# Changing a nanobody's interface with a DUF4258 domain-containing protein

The starting design was a 117-residue nanobody, modelled lying along the N-terminal stretch of its target, a DUF4258 domain-containing protein.

Target sequence: MSGVIAAVTVRAAQRAKDLGAEKDLEALRQELEQAPRLGVRLGPPRHDGTEVRKTRIEPRDGVPGLAVAYAHTPSPPPPTVAIVAVTPD

Starting nanobody: QLQLVESGGGLVQAGGSLRLSCTASGSTAGMGWFRQGPGKEREFVAYIRSDGSTTYYADSVKGRFTISRDNAKNTLYLQMNSLKSEDTAVYYCAAWRVTVDGLEYVWGKGTRVTVSS

Predicted complex (target, then binder):
């Protein structure tokens, strides 16, 4: 199987830039390519099977922890992930 | 509106090679190839991120097909070597465009590849 297509939305990318977290968010995007269900599901799936999930980027070296929301659409192939929100803890 | 135009399909003997091209009219987060053989469901073939950092291939084509991209020309390529009869399909270019709040993807019209034995 080929990997999941994971992307950061324009809004989330701008937020990550404002927070100085662009590299951290890119690392999470790559991690979600391998493990799209690593976050906790928020509520039931949408009608098309899309799952909204939440995960966290841990605080490090003066960078605060960040809550990250993403949408995982498991079908049809290929599965996709869109990182839609980034907020400080 | 993102548009995708494929070319390069044709008839080729088993063991031969073809190169498919797909030109996108705008920016994408990534592009890929899918195919649909006679009487089969559409299946994933290969994907490449626009920054070239990540490629993925279906197991059935690994080692035989190479996906690449010329970002200056906004053009996706699929080099298909060691072609087999089971590679016969309509090949579709696909592109993923990042929007403000989501992900949009678009399909081309397809280009036919026929591999004769």
């Amino acid at each position: 199987m080929s990997g999941v297509i994971a992307a950061v939305t324009v809004r989330a990318a701008q937020r990550a830039k404002d927070l100085g977290a662009e590299k951290d968010l890119e690392a999470l995007r790559q991690e979600l390519e391998q493990a799209p269900r690593l976050g906790v599901r928020l509520g039931p799936p949408r009608h098309d099977g899309t799952e909204v999930r939440k995960t966290r980027i841990e605080p490090r070296d003066g960078v605060p922890g960040l809550a990250v929301a993403y949408a995982h659409t498991p079908s049809p192939p290929p599965p996709t992930v869109a990182i839609v929100a980034v907020t400080p803890d | 509106q993102l548009q995708l135009v494929e070319s390069g399909g044709g008839l080729v003997q088993a063991g031969g090679s073809l190169r498919l091209s797909c030109t996108a009219s705008g920016s994408t987060a990534g592009m890929g190839w899918f195919r649909q053989g006679p009487g089969k469901e559409r299946e994933f073939v290969a994907y490449i991120r626009s920054d070239g950092s990540t490629t993925y291939y279906a197991d059935s084509v690994k080692g035989r097909f190479t996906i690449s991209r010329d970002n200056a020309k906004n053009t996706l390529y699929l080099q298909m070597n060691s072609l087999k009869s089971e590679d016969t399909a309509v090949y579709y270019c696909a592109a993923w465009r990042v929007t403000v709040d989501g992900l949009e993807y678009v399909w081309g019209k397809g280009t036919r590849v026929t591999v004769s034995s």

With each chain numbered sequentially, binder Tyr47 and Trp96 rested on target Ile5, Leu103 on target Ala7, and Phe34 on target Pro78. The binder loop from Val98 to Asp101 followed target Thr9 to Arg11, while binder Arg49 and Tyr56 faced a target helix carrying Arg29 and Glu33.

Nothing was measured in a lab: both the structures and the verdict on each change were computed. In every round, a script changed the best binder so far, which we will call the parent.

## Round 1: tyrosine in place of Ala29

The binder's small Ala29 had no steady contact with the target. Putting tyrosine there was predicted to be strongly beneficial, and this variant became the parent. The new residue lay across target Ile5, Ala6 and Ala7 and hydrogen-bonded to the Ala6 backbone. Tyrosine probably suited this strand because it could both cover nonpolar side chains and satisfy an exposed backbone group.

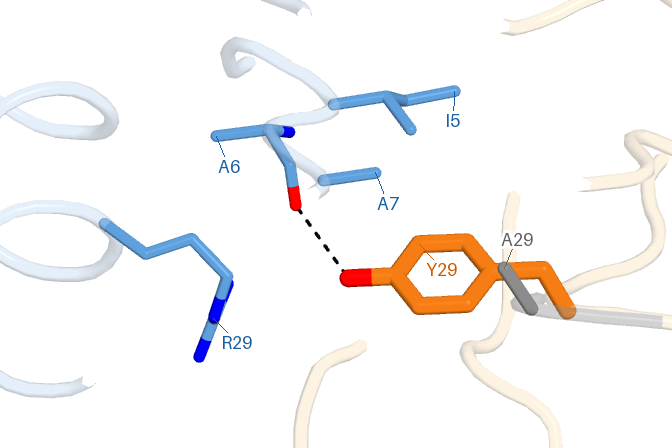
Tyrosine (orange) in place of Ala29 (gray), with target Ile5, Ala6, Ala7 and Arg29 in blue. In every panel, a dashed line is a polar contact in that particular model; a bond that most other predictions lack is treated as absent in the text.

## Round 2: isoleucine in place of Trp96

Binder Trp96 spanned target Ile5 and Pro78. The smaller isoleucine was predicted to be highly deleterious. It reached only Ile5, and binder Tyr29 slipped off that same target residue. Being hydrophobic was apparently not enough here without the breadth of the indole ring.

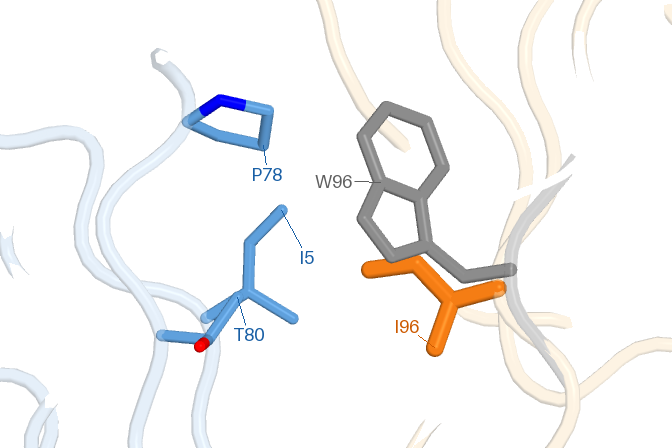
Isoleucine in place of Trp96, near target Ile5, Pro78 and Thr80.

## Round 3: phenylalanine in place of Tyr56, tyrosine in place of Val98, valine in place of Asp101, methionine in place of Leu103

In the parent, Tyr56 touched target Gly3 and Val4, Val98 met target Thr9, Asp101 paired with target Arg11, and Leu103 covered target Ala7 and Thr80. Together, the changes were predicted to be strongly deleterious. The variant could not be placed reliably on the target, so its contacts offered no explanation.

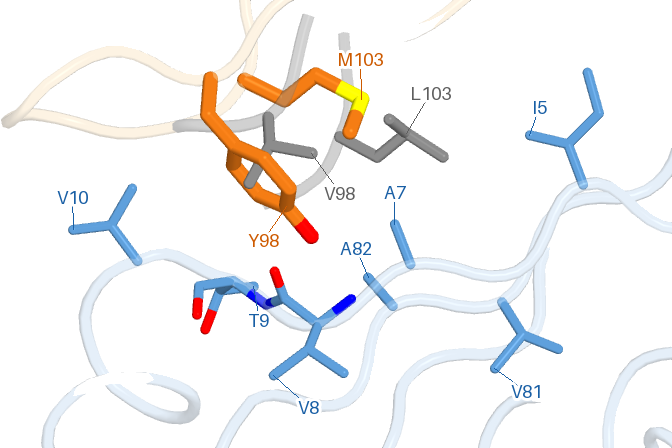
Methionine in place of Leu103 and tyrosine in place of Val98, overlaid on the parent's pose near target Ala7, Thr9 and Ala82.

## Round 4: serine in place of Tyr105

Binder Tyr105 had no consistent partner on the target. Shrinking it to serine was predicted to be neutral, and the parent stayed. Serine found no partner either, which suggested that the ring contributed little. Binder Phe44 left target Pro78 and binder Asp59 lost a hydrogen bond to target Met1, at no evident cost.

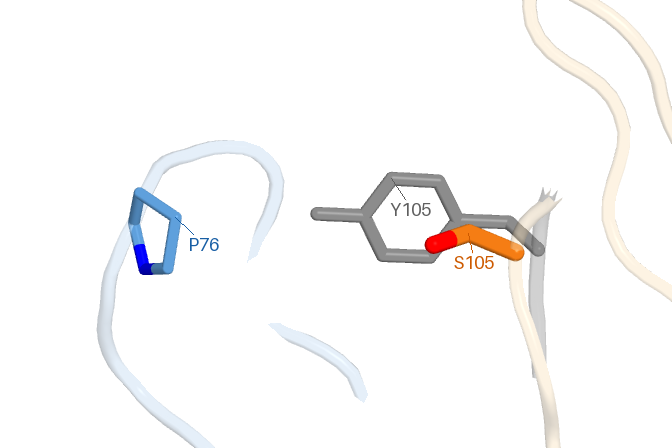
Serine in place of Tyr105, with target Pro76.

## Round 5: phenylalanine in place of Tyr47, glycine in place of Tyr56, arginine in place of Thr99, glycine in place of Asp101

Binder Tyr47 and Tyr56 together covered target Gly3 to Ile5. Binder Thr99 shared a backbone hydrogen bond with target Val10, and Asp101 formed a salt bridge with target Arg11. This set was predicted to be severely deleterious, and no dependable pose emerged. The glycines removed a ring and a charge and may have loosened the backbone, but no change was isolated.

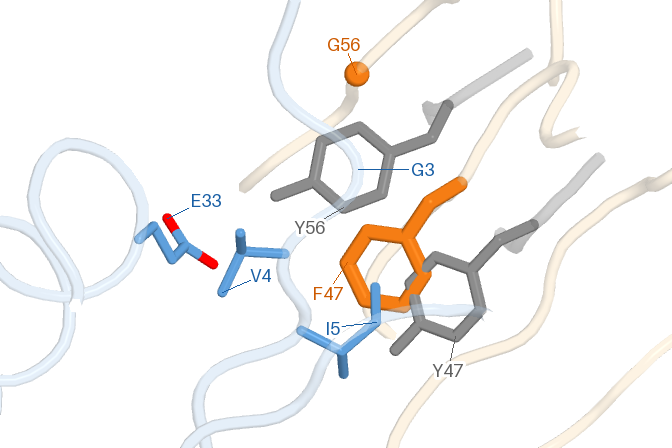
Glycine in place of Tyr56 and phenylalanine in place of Tyr47, with target Gly3, Val4, Ile5 and Glu33.

## Round 6: phenylalanine in place of Tyr56, glutamate in place of Val100

Binder Tyr56 leaned on target Gly3 and Val4, hydrogen-bonding to the latter's backbone. Binder Val100 held target Thr9 and Arg11 through its own backbone. The pair was predicted to be beneficial and was carried forward.

Phe56 spread over target Met1 to Ile5 and Pro78, while Glu100 kept the backbone bonds and rested against target Val10. Binder Thr54 gained a hydrogen bond to target Glu33. Losing the hydroxyl may have let the ring settle differently, and an acid plausibly suited the neighborhood of target Arg11, but the credit could not be divided.

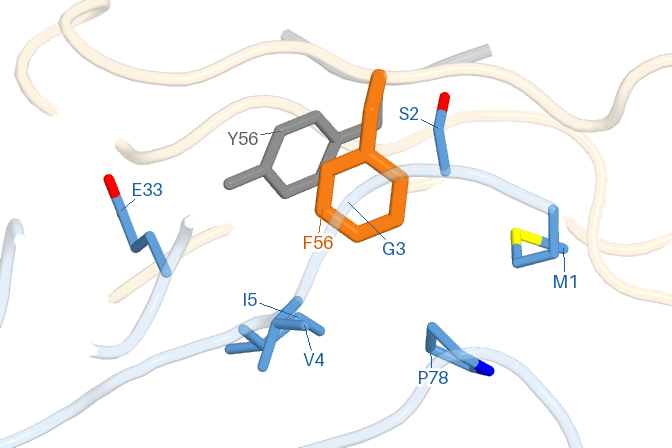
Phenylalanine in place of Tyr56, with target Met1 to Ile5, Glu33 and Pro78.

## Round 7: methionine in place of Tyr29, leucine in place of Arg49, serine in place of Thr54, histidine in place of Phe56

Binder Tyr29 and Thr54 hydrogen-bonded to target Ala6 and Glu33, respectively. Binder Arg49 sat near target Arg29, and Phe56 covered the target's N-terminus. The prediction was strongly deleterious, with the binder's position left uncertain. Giving up two well-seated rings may have outweighed any relief from separating the arginines.

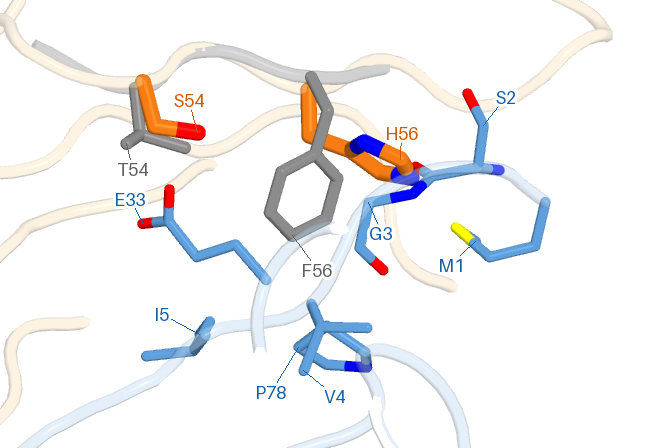
Histidine in place of Phe56 and serine in place of Thr54, overlaid on the parent's pose near target Met1 to Ile5 and Glu33.

## Round 8: phenylalanine in place of Tyr47, isoleucine in place of Phe56, glutamate in place of Asp101, tyrosine in place of Gly102

The parent's Tyr47 met target Ile5, Phe56 covered the target's N-terminus and Pro78, Asp101 paired with target Arg11, and Gly102 grazed target Thr9. Their replacement was predicted to be highly deleterious. Three positions kept their partners, but Ile56 reached only target Gly3 to Ile5, and binder Val98 left target Thr9. Reduced nonpolar contact was one plausible cause.

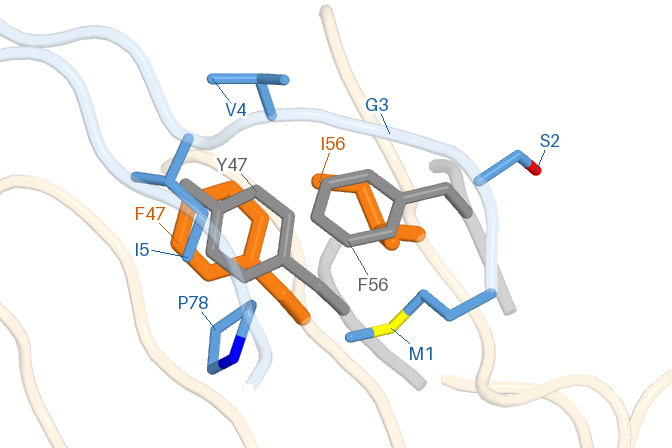
Isoleucine in place of Phe56 and phenylalanine in place of Tyr47, with target Met1 to Ile5 and Pro78.

## Round 9: tyrosine in place of Arg49

Binder Arg49 held its positive charge close to that of target Arg29. Uncharged tyrosine was predicted to be strongly deleterious in this parent. No trustworthy pose was available to show why, but removing an apparent repulsion was evidently not sufficient.

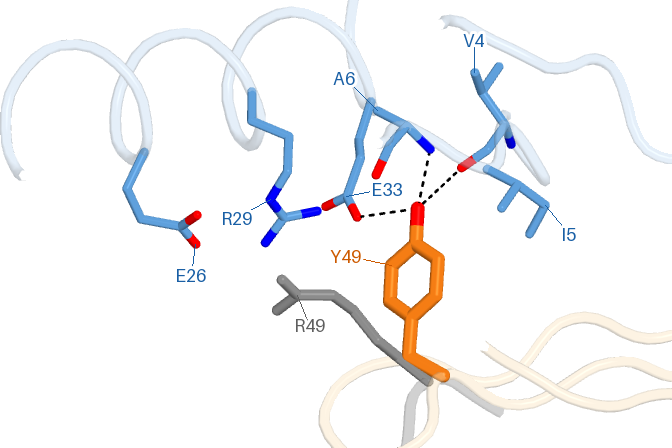
Tyrosine in place of Arg49, with target Val4 to Ala6, Arg29 and Glu33.

## Round 10: serine in place of Tyr47, glutamine in place of Thr99, tyrosine in place of Glu100, serine in place of Gly102

Binder Tyr47 rested on target Ile5, Thr99 and Glu100 made backbone bonds along target Thr9 to Arg11, and Gly102 skimmed target Thr9. A large deleterious effect was predicted. The bonds to target Val10 and Arg11 survived, but Ser47 scarcely reached target Ile5, Tyr100 lacked the bond to target Thr9, and binder Thr54 lost its bond to target Glu33. Any of these losses could have contributed.

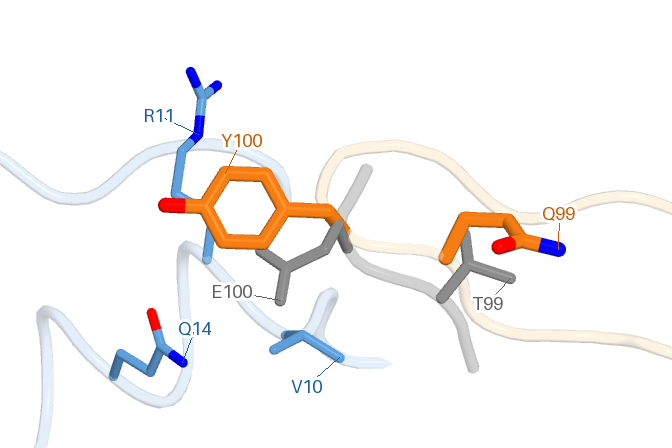
Tyrosine in place of Glu100 and glutamine in place of Thr99, with target Val10, Arg11 and Gln14.

## Round 11: tyrosine in place of Arg49, arginine in place of Thr54

Both binder residues faced the target helix, Arg49 near its Arg29 and Thr54 bonded to its Glu33. The combination was predicted to be severely deleterious. Yet Tyr49 hydrogen-bonded to target Ala6 and Glu33, and Arg54 formed a salt bridge with that glutamate. Contacts with target Met1, Ile5 and Pro78 were lost elsewhere, but the balance did not clearly explain so large a drop.

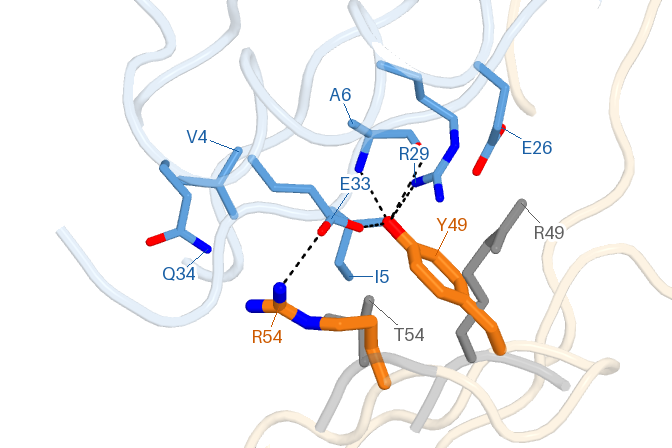
Tyrosine in place of Arg49 and arginine in place of Thr54, with target Ile5, Ala6, Arg29 and Glu33.

## Round 12: leucine in place of Tyr47, Phe56 and Glu100, lysine in place of Thr54

Binder Tyr47 and Phe56 covered the target's first residues, Thr54 bonded to target Glu33, and Glu100 ran beside target Thr9 to Arg11. These changes were predicted to be strongly deleterious. Lys54 made a salt bridge with target Glu33, but Leu56 touched only target Met1 and Gly3, and binder Phe44 left target Pro77 and Pro78. The new charge pair may not have compensated for thinner aromatic cover.

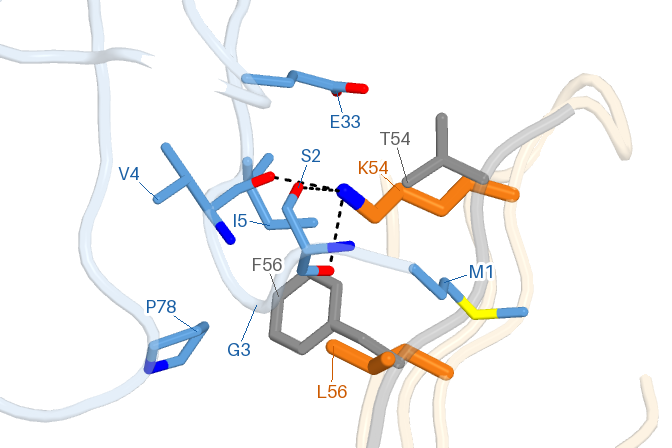
Leucine in place of Phe56 and lysine in place of Thr54, with target Met1 to Ile5, Glu33 and Pro78.

## Round 13: leucine in place of Tyr47, tyrosine in place of Thr54

Here the parent's Tyr47 touched target Ile5, and its Thr54 engaged target Glu33. The predicted effect was highly deleterious. Leu47 met target Ile5 and Pro78, and Tyr54 bonded to the backbone of target Gly3, but binder Phe56 lost target Val4 and Ile5. Perhaps the bulky new tyrosine displaced its neighbor.

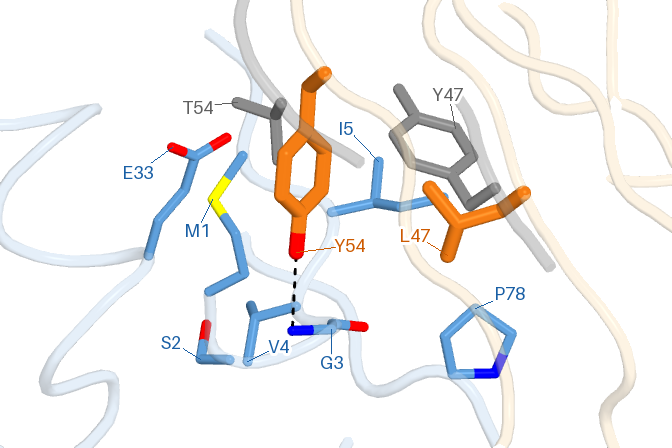
Tyrosine in place of Thr54 and leucine in place of Tyr47, with target Gly3, Ile5, Glu33 and Pro78.

## Round 14: asparagine in place of Phe56

Binder Phe56 lay over target Met1 to Ile5 and Pro78. On its own, asparagine was predicted to be strongly deleterious. It made no lasting contact, and binder Thr54 lost its bond to target Glu33. A small polar amide apparently could not replace a broad ring against this mostly nonpolar patch.

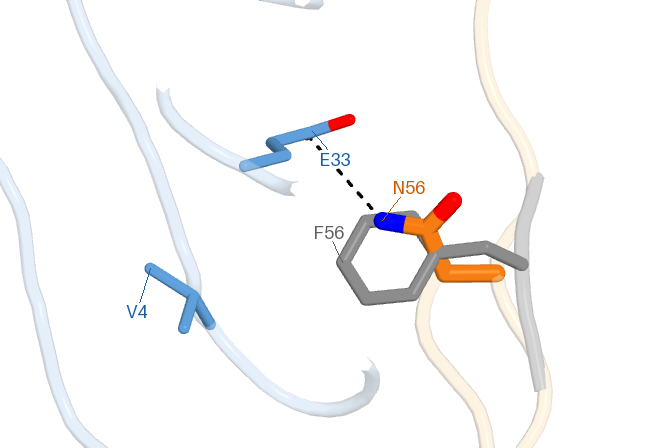
Asparagine in place of Phe56, with the parent overlaid on the new pose near target Val4 and Glu33.

## Round 15: alanine in place of Gly30 and Gly102, tyrosine in place of Arg49, valine in place of Arg97

Binder Gly30 and Arg97 had no steady target partners, Gly102 brushed target Thr9, and Arg49 faced target Arg29. Predicted to be beneficial, this set became the new parent.

Tyr49 linked strand and helix, touching target Ile5 and hydrogen-bonding to target Glu33 and the Ala6 backbone. Ala30 grazed target Ile5, Ala102 still brushed target Thr9, and Val97 stayed out of contact. Binder Tyr29 regained target Ile5, and binder Tyr47 bonded to the backbone of target Gly3. Since Tyr49 had fared badly in rounds 9 and 11, its companions probably mattered, perhaps by stiffening the loops or removing positive charge.

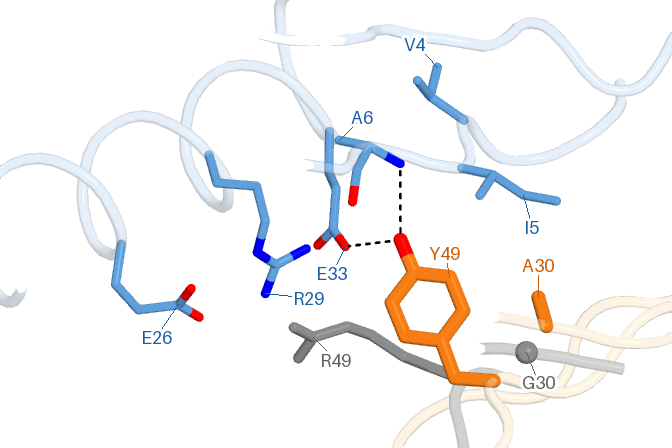
Tyrosine in place of Arg49 and alanine in place of Gly30, with target Ile5, Ala6, Arg29 and Glu33.

## Round 16: phenylalanine in place of Tyr29, arginine in place of Glu100 and Asp101, histidine in place of Leu103

Binder Glu100 and Asp101 now both formed salt bridges with target Arg11. Binder Tyr29 bonded to target Ala6, and Leu103 touched target Ala7 and Thr80. The changes were predicted to be severely deleterious. Both bridges vanished, Arg100 faced a like charge, and Phe29 lacked the hydrogen bond, although His103 gained one to target Thr80. Charge reversal was a likely contributor, though not tested alone.

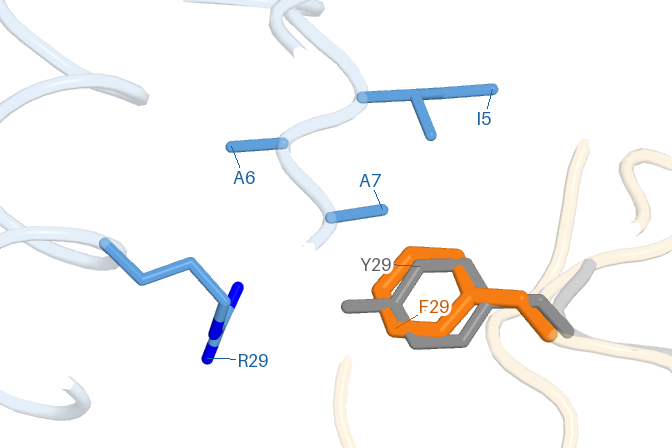
Phenylalanine in place of Tyr29, with target Ile5, Ala6, Ala7 and Arg29.

## Round 17: tryptophan in place of Tyr49, glutamate in place of Asp101

Binder Tyr49 hydrogen-bonded to target Ala6 and Glu33, while Asp101 paired with target Arg11. This pair of changes was predicted to be deleterious. Glu101 preserved the salt bridge, whereas Trp49 lost both hydrogen bonds and only skimmed the surface, making it the likelier cause.

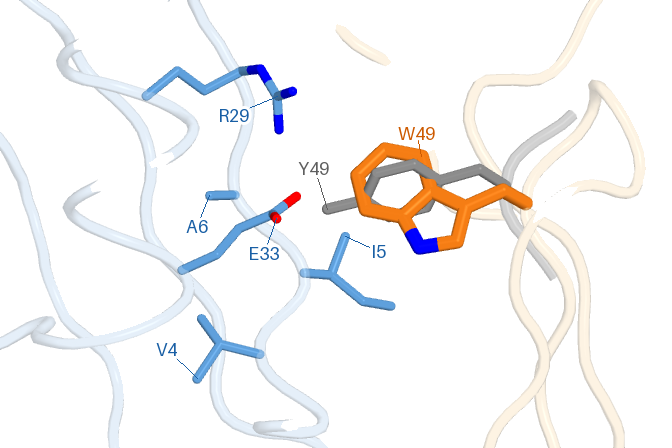
Tryptophan in place of Tyr49, with target Val4 to Ala6, Arg29 and Glu33.

## Round 18: methionine in place of Tyr49, leucine in place of Val98, tryptophan in place of Glu100, tyrosine in place of Leu103

The parent's Tyr49 joined target Ala6 and Glu33, Val98 met target Thr9, Glu100 paired with target Arg11, and Leu103 covered target Ala7 and Thr80. The prediction came out strongly deleterious. Tyr103 added contacts with target Ile5 and Ala82, but Met49 made no hydrogen bonds, Leu98 sat loosely, and target Arg11 lost both salt bridges. Extra bulk seemed a poor exchange for those polar interactions.

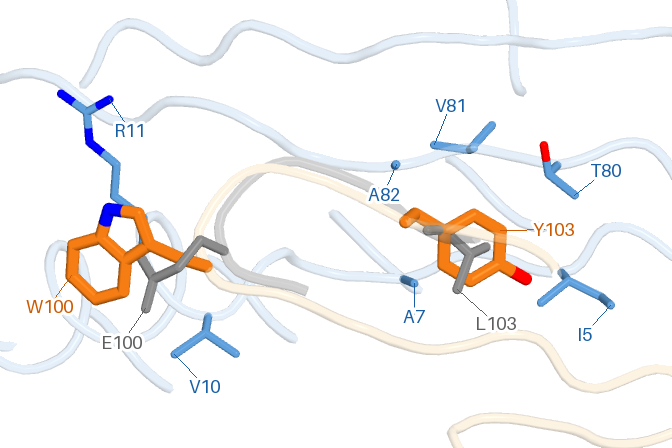
Tyrosine in place of Leu103 and tryptophan in place of Glu100, with target Ala7, Val10, Arg11 and Thr80.

## Round 19: serine in place of Thr54, tyrosine in place of Phe56, leucine in place of Glu104, lysine in place of Tyr105

Binder Phe56 covered target Met1 to Gly3, Tyr105 grazed target Pro78 and Thr80, and binder Thr54 and Glu104 had no steady partners. The set was predicted to be neutral and was not kept. Tyr56 covered the same patch and bonded to the backbone of target Met1, while the other three made no lasting contact. Preserving the ring probably explained the tolerance.

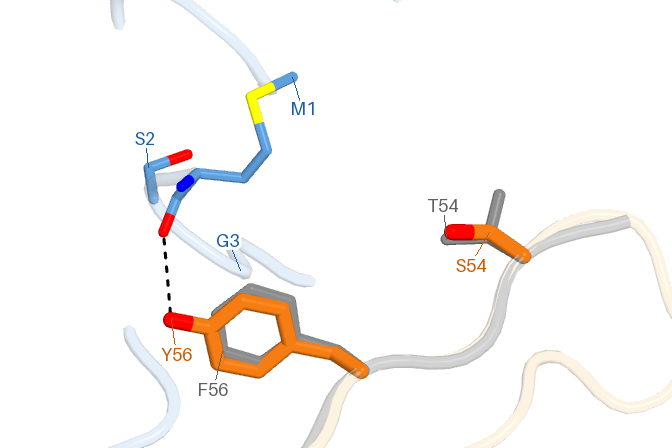
Tyrosine in place of Phe56 and serine in place of Thr54, with target Met1, Ser2 and Gly3.

## The changes carried forward

The best design came from round 15 and was predicted to be far better than the start. Its new residues were Tyr29, Ala30, Tyr49, Phe56, Val97, Glu100 and Ala102.

Final nanobody: QLQLVESGGGLVQAGGSLRLSCTASGSTYAMGWFRQGPGKEREFVAYIYSDGSTTFYADSVKGRFTISRDNAKNTLYLQMNSLKSEDTAVYYCAAWVVTEDALEYVWGKGTRVTVSS

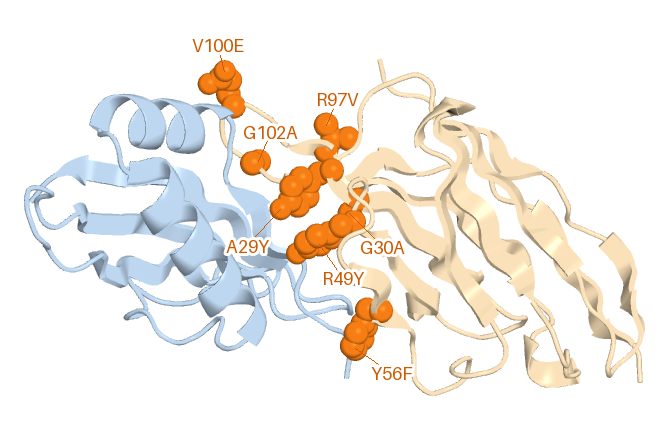
The final complex, with the target pale blue, the binder pale orange and the changed side chains as orange spheres.

So what did this target want? The predictions favored aromatic cover over its N-terminal residues and Pro78. Single changes supported tyrosine at binder position 29, tryptophan at 96 and phenylalanine at 56, where tyrosine also appeared acceptable. Binder Phe34, Phe44 and Tyr47 completed that surface. Tyrosine at binder position 49 linked the target's strand and helix, but was favored only alongside Ala30, Val97 and Ala102.

Farther along, with less direct evidence, the favored binder had nonpolar Val98 and Leu103, backbone hydrogen bonds from positions 99 and 100, and acids at 100 and 101 facing target Arg11. The predictions argued against shrinking the rings at binder positions 56 and 96, and against combinations that put positive charge beside target Arg11, enlarged binder Thr54, replaced binder Tyr47, or gave up the hydrogen bonds of binder Tyr29 and Tyr49.